The target was arsenate reductase from Actinomycetes.

Target sequence: MTSWTPDACTLPTAEQPLRVAEFDALFADAVQRVERPGDGRLRLVLDGAAEERARELAERETRCCSFFTFAFTSAREGEDTVVMEVTVPDEHAAVVEAMADRAEAVRSTS

Starting minibinder: SISEEYVAAIALLMFMSQFRKGERDPEKIVKKLKRKSLEALIRFHEEYAGSEEFREIFIRLLGDEKLAEEGIELFKKFIEVAKEVLKNN

Computed backbone of the complex, before any changes:
């Protein structure tokens, strides 16, 4: 019998909303643009100063929710930004859609 | 499902943002969320309303027991409006 609790972070617990709140704080502090390539992909253009913090959050989230893939790429030459790309399998596309909506809502309220 | 629970967590934070700003009209809050977010919150409420976990989530997100009780009461009204909106497409 396989243990199917590697998705324990998907159980509705107090911890999951709190981890999501940490992403809210990142989005409020650092997101300059939200790009929606589609098909379970989300790109967040972040202030370059936030890269280490974003990588730490992504690492923790990956340990809790294995369906996430986070990739970080340098922005264009001359910009002090980092692009955080969030990818999920197609059956979980609603997650990145909700995440993108939240990022837009939070960054516009200062 | 896995993704639905995650969507519910995100959508709950959207509700909390409106509540913290002082919004108390559940219809206005419902209009700010998309159909899949509302569906996820309805299922979250169906499964957890009245539970200790549900109350703890509100207390930890709002930081105050009395504010959490107010938020829970508004959330219940919000869910009622959400169900009505989704029934009418």
């Amino acid at each position: 019998m396989t243990s199917w609790t590697p998705d324990a972070c998907t159980l509705p617990t107090a911890e999951q909303p709190l981890r999501v709140a940490e992403f809210d704080a990142l989005f409020a502090d650092a997101v300059q643009r939200v790009e929606r390539p589609g098909d379970g992909r989300l790109r967040l253009v972040l202030d370059g100063a936030a890269e280490e913090r974003a990588r730490e959050l992504a690492e923790r989230e990956t340990r809790c929710c294995s369906f996430f893939t986070f990739a970080f790429t340098s922005a264009r030459e001359g910009e002090d930004t980092v692009v955080m790309e969030v990818t999920v399998p197609d059956e979980h596309a609603a997650v990145v859609e909700a995440m993108a909506d939240r990022a837009e809502a939070v960054r516009s309220t200062s | 499902s896995i993704s639905e629970e995650y969507v519910a967590a995100i959508a709950l934070l959207m509700f909390m943002s409106q509540f913290r700003k002082g919004e108390r009209d559940p219809e206005k809050i419902v209009k700010k969320l998309k159909r899949k977010s509302l569906e996820a919150l309805i299922r979250f409420h169906e499964e957890y309303a009245g539970s200790e976990e549900f109350r703890e989530i509100f207390i930890r997100l709002l930081g105050d027991e009395k504010l959490a009780e107010e938020g829970i009461e508004l959330f219940k009204k919000f869910i009622e409006v959400a169900k009505e909106v989704l029934k009418n497409n």

Every structure and outcome here reflects how a prediction model saw the interface, and none was measured at the bench.

The Y48F variant, set against the starting design, was predicted to be an equivalent binder. The swap removed a hydroxyl from the binder's third helix. Neither version had a reliable placement on the target, and the starting design remained the current lead.

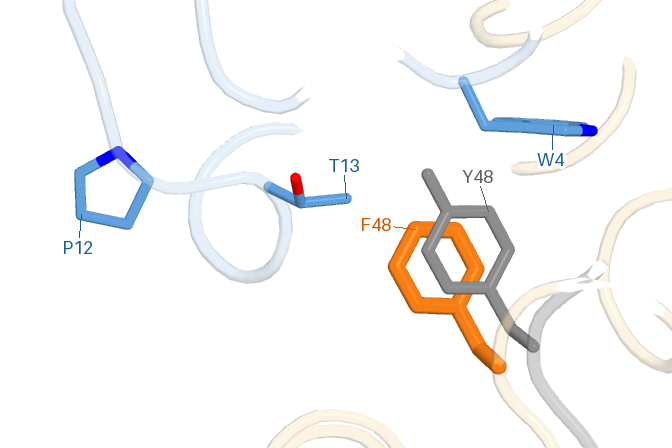
Y48F near target W4, P12 and T13, with the old side chain in gray, the new one in orange and target residues in blue. Only one of the repeated predictions is pictured each time, with dashes for its possible hydrogen bonds; some don't hold up in repeat predictions, and the text doesn't count them.

For Y48W, the predicted binding call was unchanged relative to the current lead. The larger ring only grazed target P12, and the original tyrosine had no trustworthy contacts for comparison. Y48 stayed.

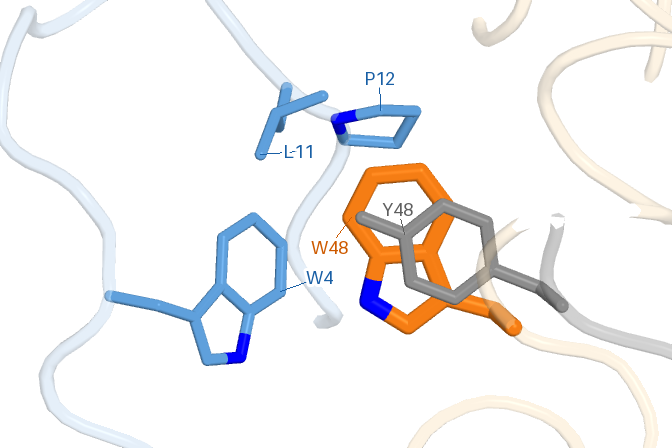
Y48W with target W4, L11 and P12.

With E5K, binding would probably have been untouched. Reversing this charge in the binder's first helix left the docking as uncertain as before, and the swap was not kept.

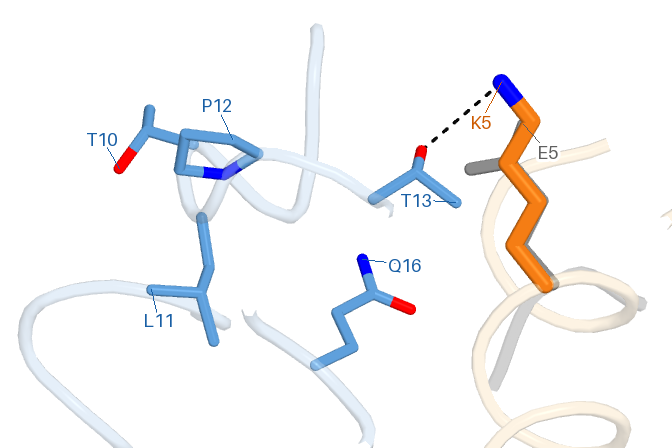
E5K with target T10, L11, P12, T13 and Q16.

With Y6N, the binder likely ranked below the current lead. A large aromatic side chain in the first helix became a short polar amide. Neither design docked convincingly, so no contact could account for the drop, and Y6 stayed.

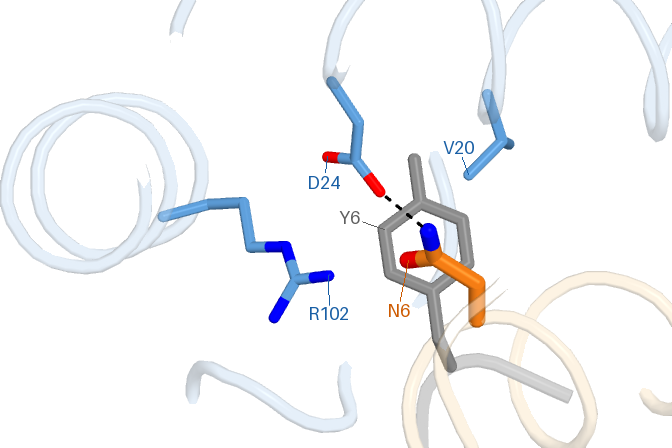
Y6N with target V20, D24 and R102, the old binder overlaid on the new pose.

Relative to the current lead, I10V made the predicted interaction weaker. The swap trimmed a methyl group from the first helix, but with both placements uncertain, the loss had no visible cause. I10 was retained.

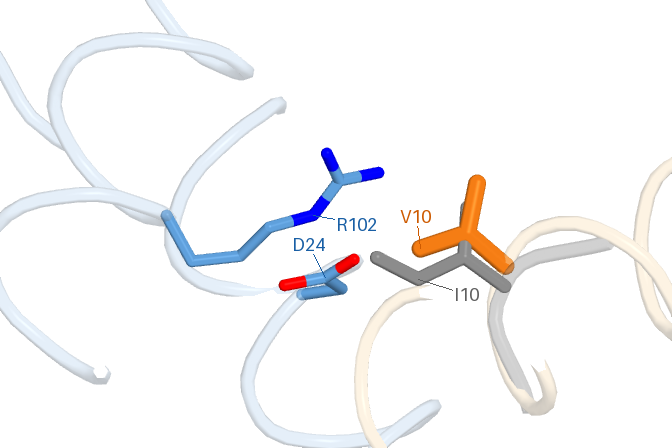
I10V with target D24 and R102, the old binder overlaid on the new pose.

The computed effect of L13I on binding was strongly favorable. Where the leucine design had no settled position, I13 now lay against target P17, V20, A21 and D24, all along one helix. Isoleucine is the same size as leucine but branches closer to the backbone, and that shape may have fitted this largely nonpolar surface better. This variant became the current lead.

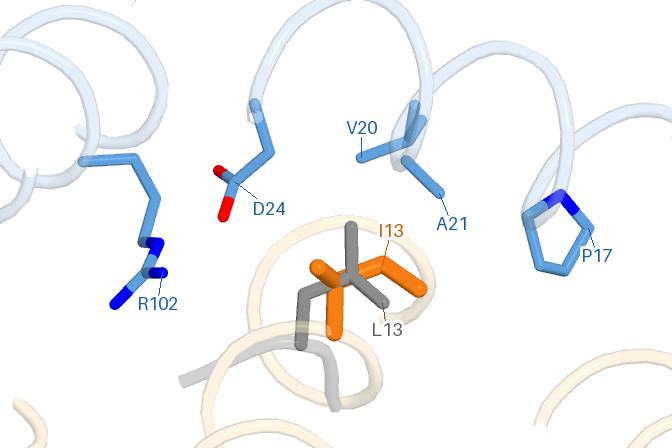
L13I with target P17, V20, A21, D24 and R102.

The I10L variant was predicted to be a much weaker binder than the current lead. Binder I10 had reached between target helices, touching V20, A98, M99 and R102. Leucine kept the nonpolar partners but lost R102, and a new contact between binder Y48 and target L11 did not compensate. The site apparently depended on shape as well as hydrophobicity, and I10 stayed.

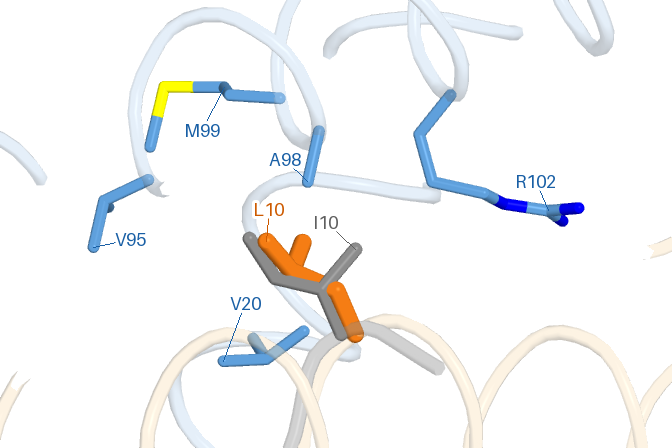
I10L with target V20, V95, A98, M99 and R102.

For M14E, the predicted binding call was improved. Both methionine and glutamate at this first-helix position rested against target R102, and binder L12 gained a contact with target P17. Glutamate offered a negative charge beside the positive arginine, a plausible source of the gain. The current lead now carried L13I/M14E.

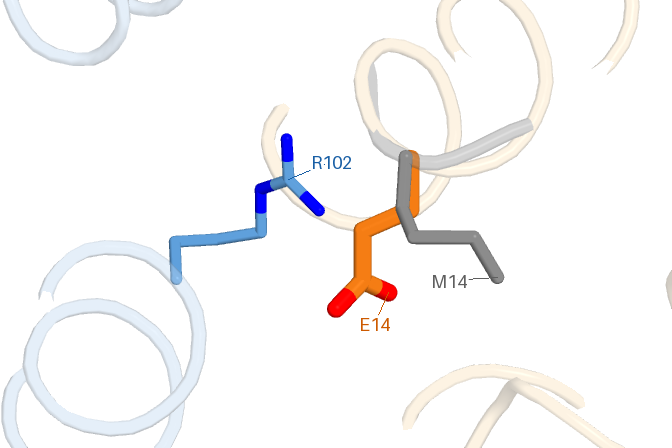
M14E with target R102.

With Y48W on this new background, binding would probably have stayed the same. Binder Y48 had touched target P12, whereas tryptophan found no consistent partner. Binder F44, E53 and I57 also lost their contacts with target L11, P12 and T13, respectively, while binder I2 picked up target C9. These contacts along the target loop seemed to matter little or to be replaceable. The swap was dropped.

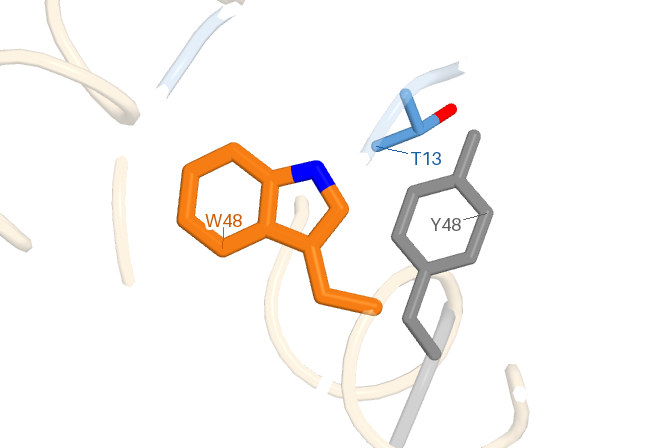
Y48W with target T13, the old binder overlaid on the new pose.

With V7F, the binder likely ranked far below the current lead. The compact valine in the first helix had sat against target A94 and V95, but phenylalanine met A98 instead. Next door, binder Y6 lost its hydrogen bond to target E61 and its packing against E61 and C65. The ring was probably too bulky to let the helix seat as before, and V7 was kept.

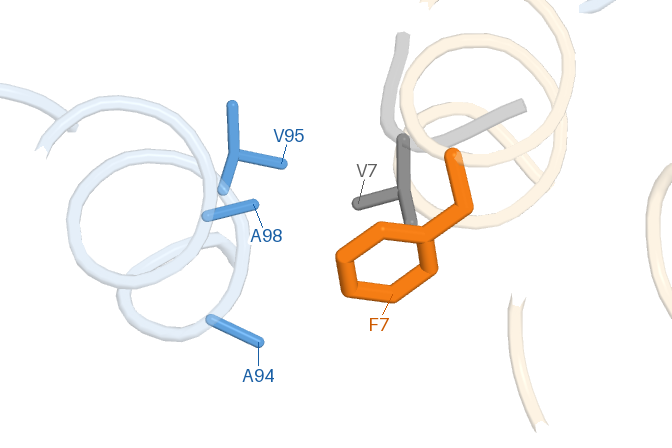
V7F with target A94, V95 and A98.

Relative to the current lead, E53L made the modelled interaction neither stronger nor weaker. In the binder's fourth helix, glutamate had touched only target P12, while leucine spread across L11, P12, T13 and A14. Binder I2, A9 and Y48 gained target T10, V20 and L11, respectively, but A9 lost target Q16 and P17, and binder L12 also lost P17. Gains and losses may have cancelled, and E53 stayed.

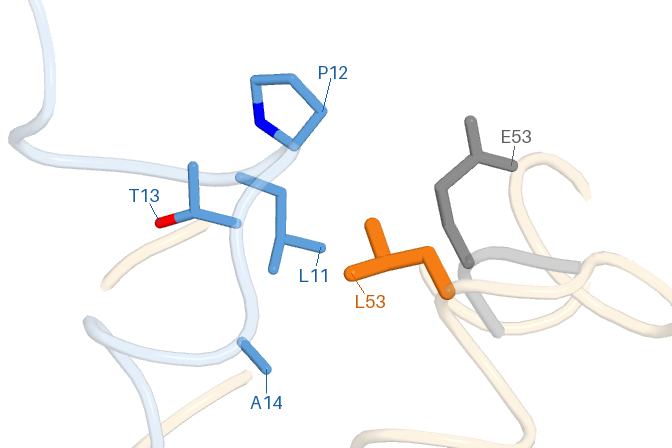
E53L with target L11, P12, T13 and A14.

The computed effect of L12Q on binding was unfavorable. Like leucine, glutamine at this first-helix position lay against target P17, but a polar amide was probably a poorer match for the nonpolar proline ring. Binder F44 lost target L11, and binder Y48 and E53 lost target P12. New contacts, including a hydrogen bond from binder E5 to target T13, did not make up the difference. L12 was retained.

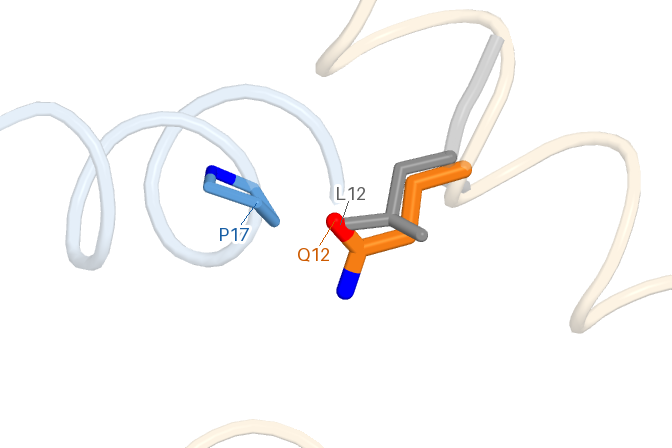
L12Q with target P17.

The I10E variant, set against the current lead, was predicted to be a far weaker binder. Isoleucine's packing against target V20, A98, M99 and R102 gave way to a design with no dependable docking. Even with R102 nearby, a carboxylate was presumably costly to bury among those nonpolar side chains. The swap was discarded.

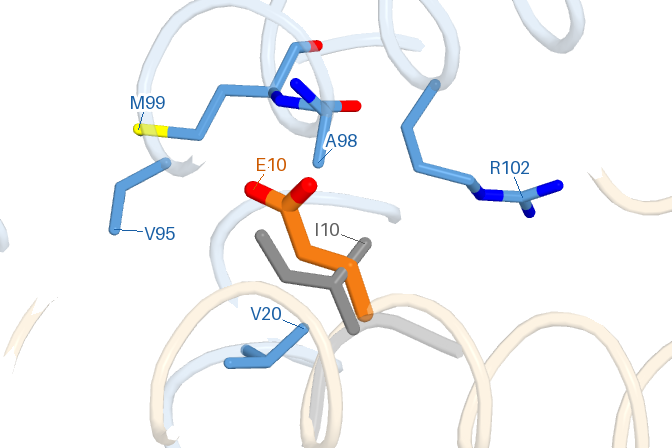
I10E with target V20, V95, A98, M99 and R102, the variant overlaid on the earlier design's pose.

For Y6H, the predicted binding call was sharply weakened. Binder Y6 had packed against target V20, E61, C65, F68 and V95 and hydrogen-bonded to E61. Histidine kept that bond and added F67, but gave up the packing against V20 and E61. The binder shifted, and its I13 lost target P17, among other changes. The hydrogen bond alone was apparently not enough without tyrosine's larger, more hydrophobic ring, so Y6 stayed.

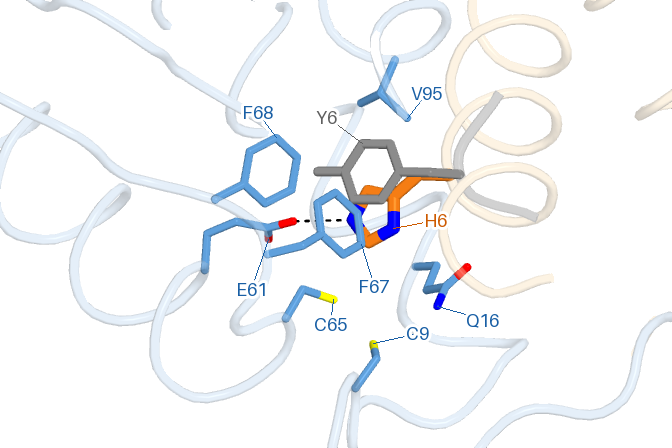
Y6H with target C9, Q16, E61, C65, F67, F68 and V95.

With E53I, binding would probably have been about the same. Isoleucine extended glutamate's contact with target P12 to T13 and A14, and binder E5, Y6 and E56 gained target T10, C9 and A14, respectively. As with leucine here, binder A9 came away from target Q16 and P17, and binder L12 from P17. A hydrophobic side chain again seemed only to redistribute contacts, and the swap was not kept.

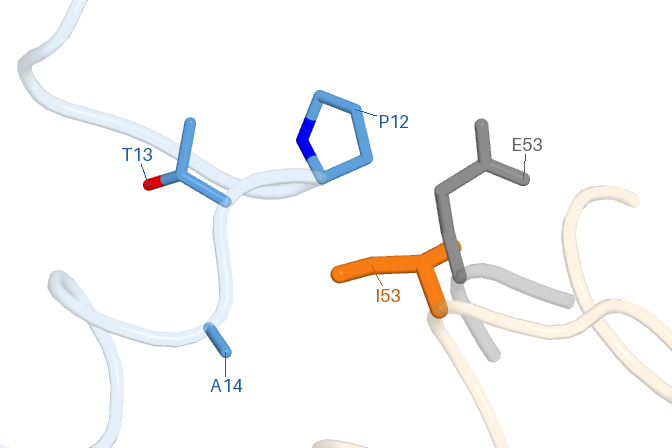
E53I with target P12, T13 and A14.

With A9S, the binder likely ranked above the current lead. Alanine in the first helix had fitted against target Q16 and P17. Serine preserved that fit and added a hydrogen bond to Q16, probably helping because it offered a polar partner with little extra bulk. The current lead became A9S/L13I/M14E.

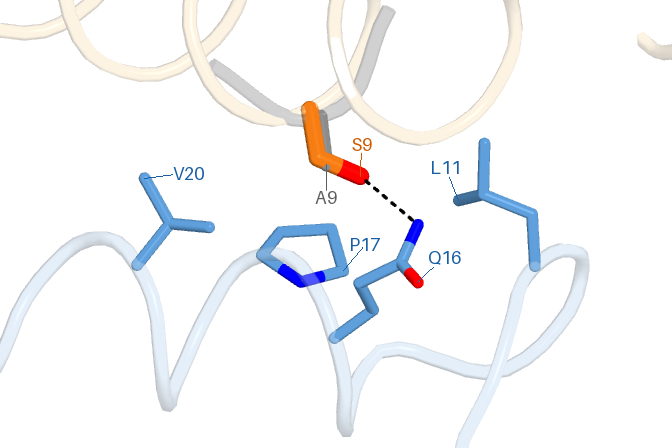
A9S with target L11, Q16, P17 and V20.

Relative to the current lead, Y6E made the predicted interaction much weaker. Tyrosine had been surrounded by target Q16, V20, E61, C65, F68 and V95, with its hydrogen bond to E61, whereas the glutamate variant could not be placed reliably. Like asparagine and histidine, glutamate probably filled this site poorly, and its charge may also have repelled target E61. Y6 was retained.

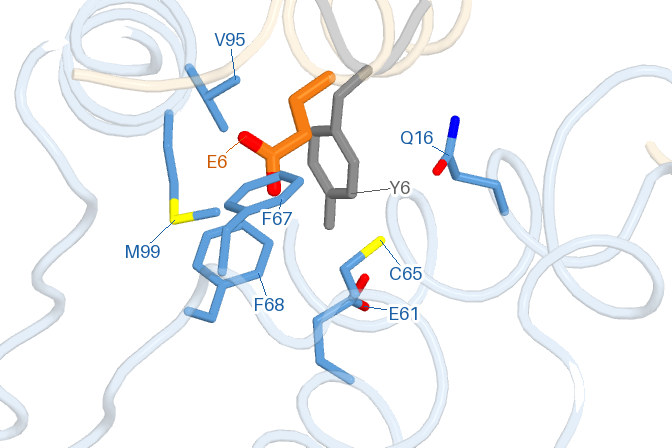
Y6E with target Q16, E61, C65, F67, F68, V95 and M99, the variant overlaid on the earlier design's pose.

The computed effect of I10Y on binding was strongly unfavorable. Tyrosine touched the same target residues as isoleucine, V20, A98, M99 and R102, but its surroundings changed. Binder S9 lost its hydrogen bond to target Q16, binder V7 lost target V95, and binder E5 lost target L11. Binder K34 also came close to target R36, another positive charge. The ring may have pushed the helix out of its fit despite some new packing, and I10 stayed.

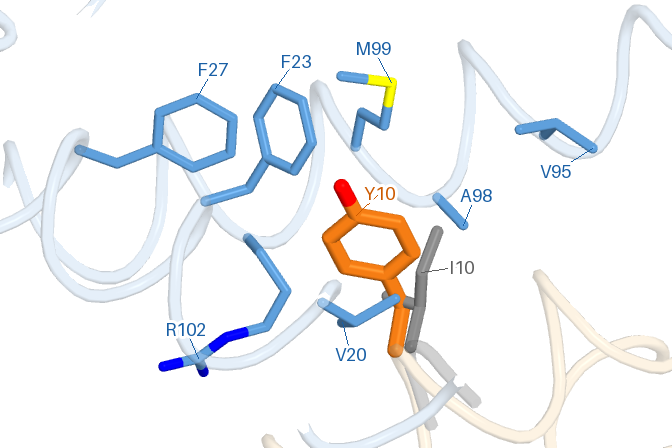
I10Y with target V20, F23, F27, V95, A98, M99 and R102.

The I10V variant, now set against a well-docked lead, was predicted to be a much weaker binder. Valine kept target V20, A98 and R102 but no longer reached M99. Binder Y6 also lost target E61, hydrogen bond included, and C65. Isoleucine's extra methyl apparently helped fill the site and hold the neighboring tyrosine in place, so the swap was dropped.

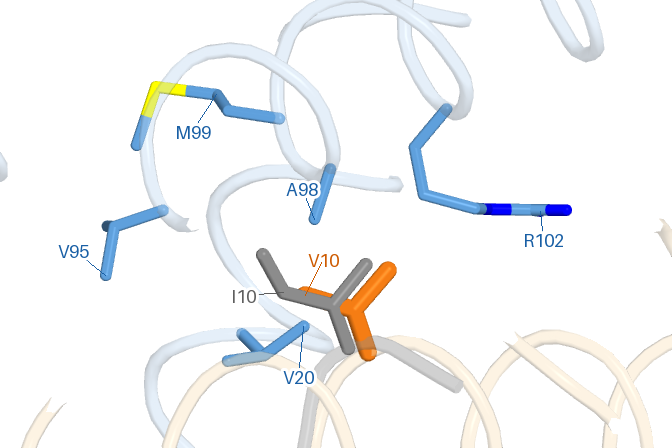
I10V with target V20, V95, A98, M99 and R102.

The best design overall was A9S/L13I/M14E, which had a confidently modelled interface and was predicted to bind far better than the starting design.

Final sequence: SISEEYVASIALIEFMSQFRKGERDPEKIVKKLKRKSLEALIRFHEEYAGSEEFREIFIRLLGDEKLAEEGIELFKKFIEVAKEVLKNN

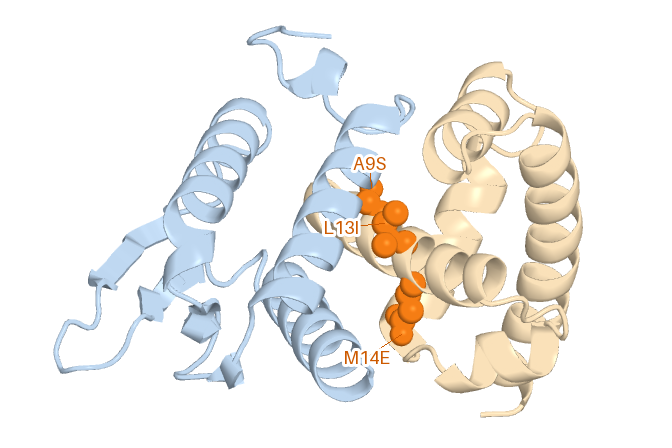
The final complex, with the target in pale blue, the binder in pale orange and the side chains changed by A9S/L13I/M14E as orange spheres.

For this target, the predictions favored a closely fitted first helix on the binder, anchored by Y6, I10 and I13. Position 6 needed tyrosine's ring among target V20, C65, F68 and V95, with a hydrogen bond to target E61. Position 10 needed isoleucine against target V20, A98, M99 and R102, as the smaller, larger, differently branched and charged replacements all fared worse. Isoleucine at 13, along target P17, V20, A21 and D24, gave the largest predicted gain. Compact valine suited position 7 beside target A94 and V95, and nonpolar leucine suited position 12 against target P17.

Around that core, the predictions favored matched polar partners: serine at binder position 9 for target Q16, and glutamate at 14, which formed a salt bridge with target R102 in the final model. Binder K34 and R60 also formed salt bridges, with target D101 and E15, though neither was varied. Swaps at binder positions 48 and 53, facing the target's L11 to T13 loop, brought no predicted benefit. The changes to avoid were bulk at 7, smaller polar side chains at 6, a polar amide at 12, and any of the tested departures from isoleucine at 10.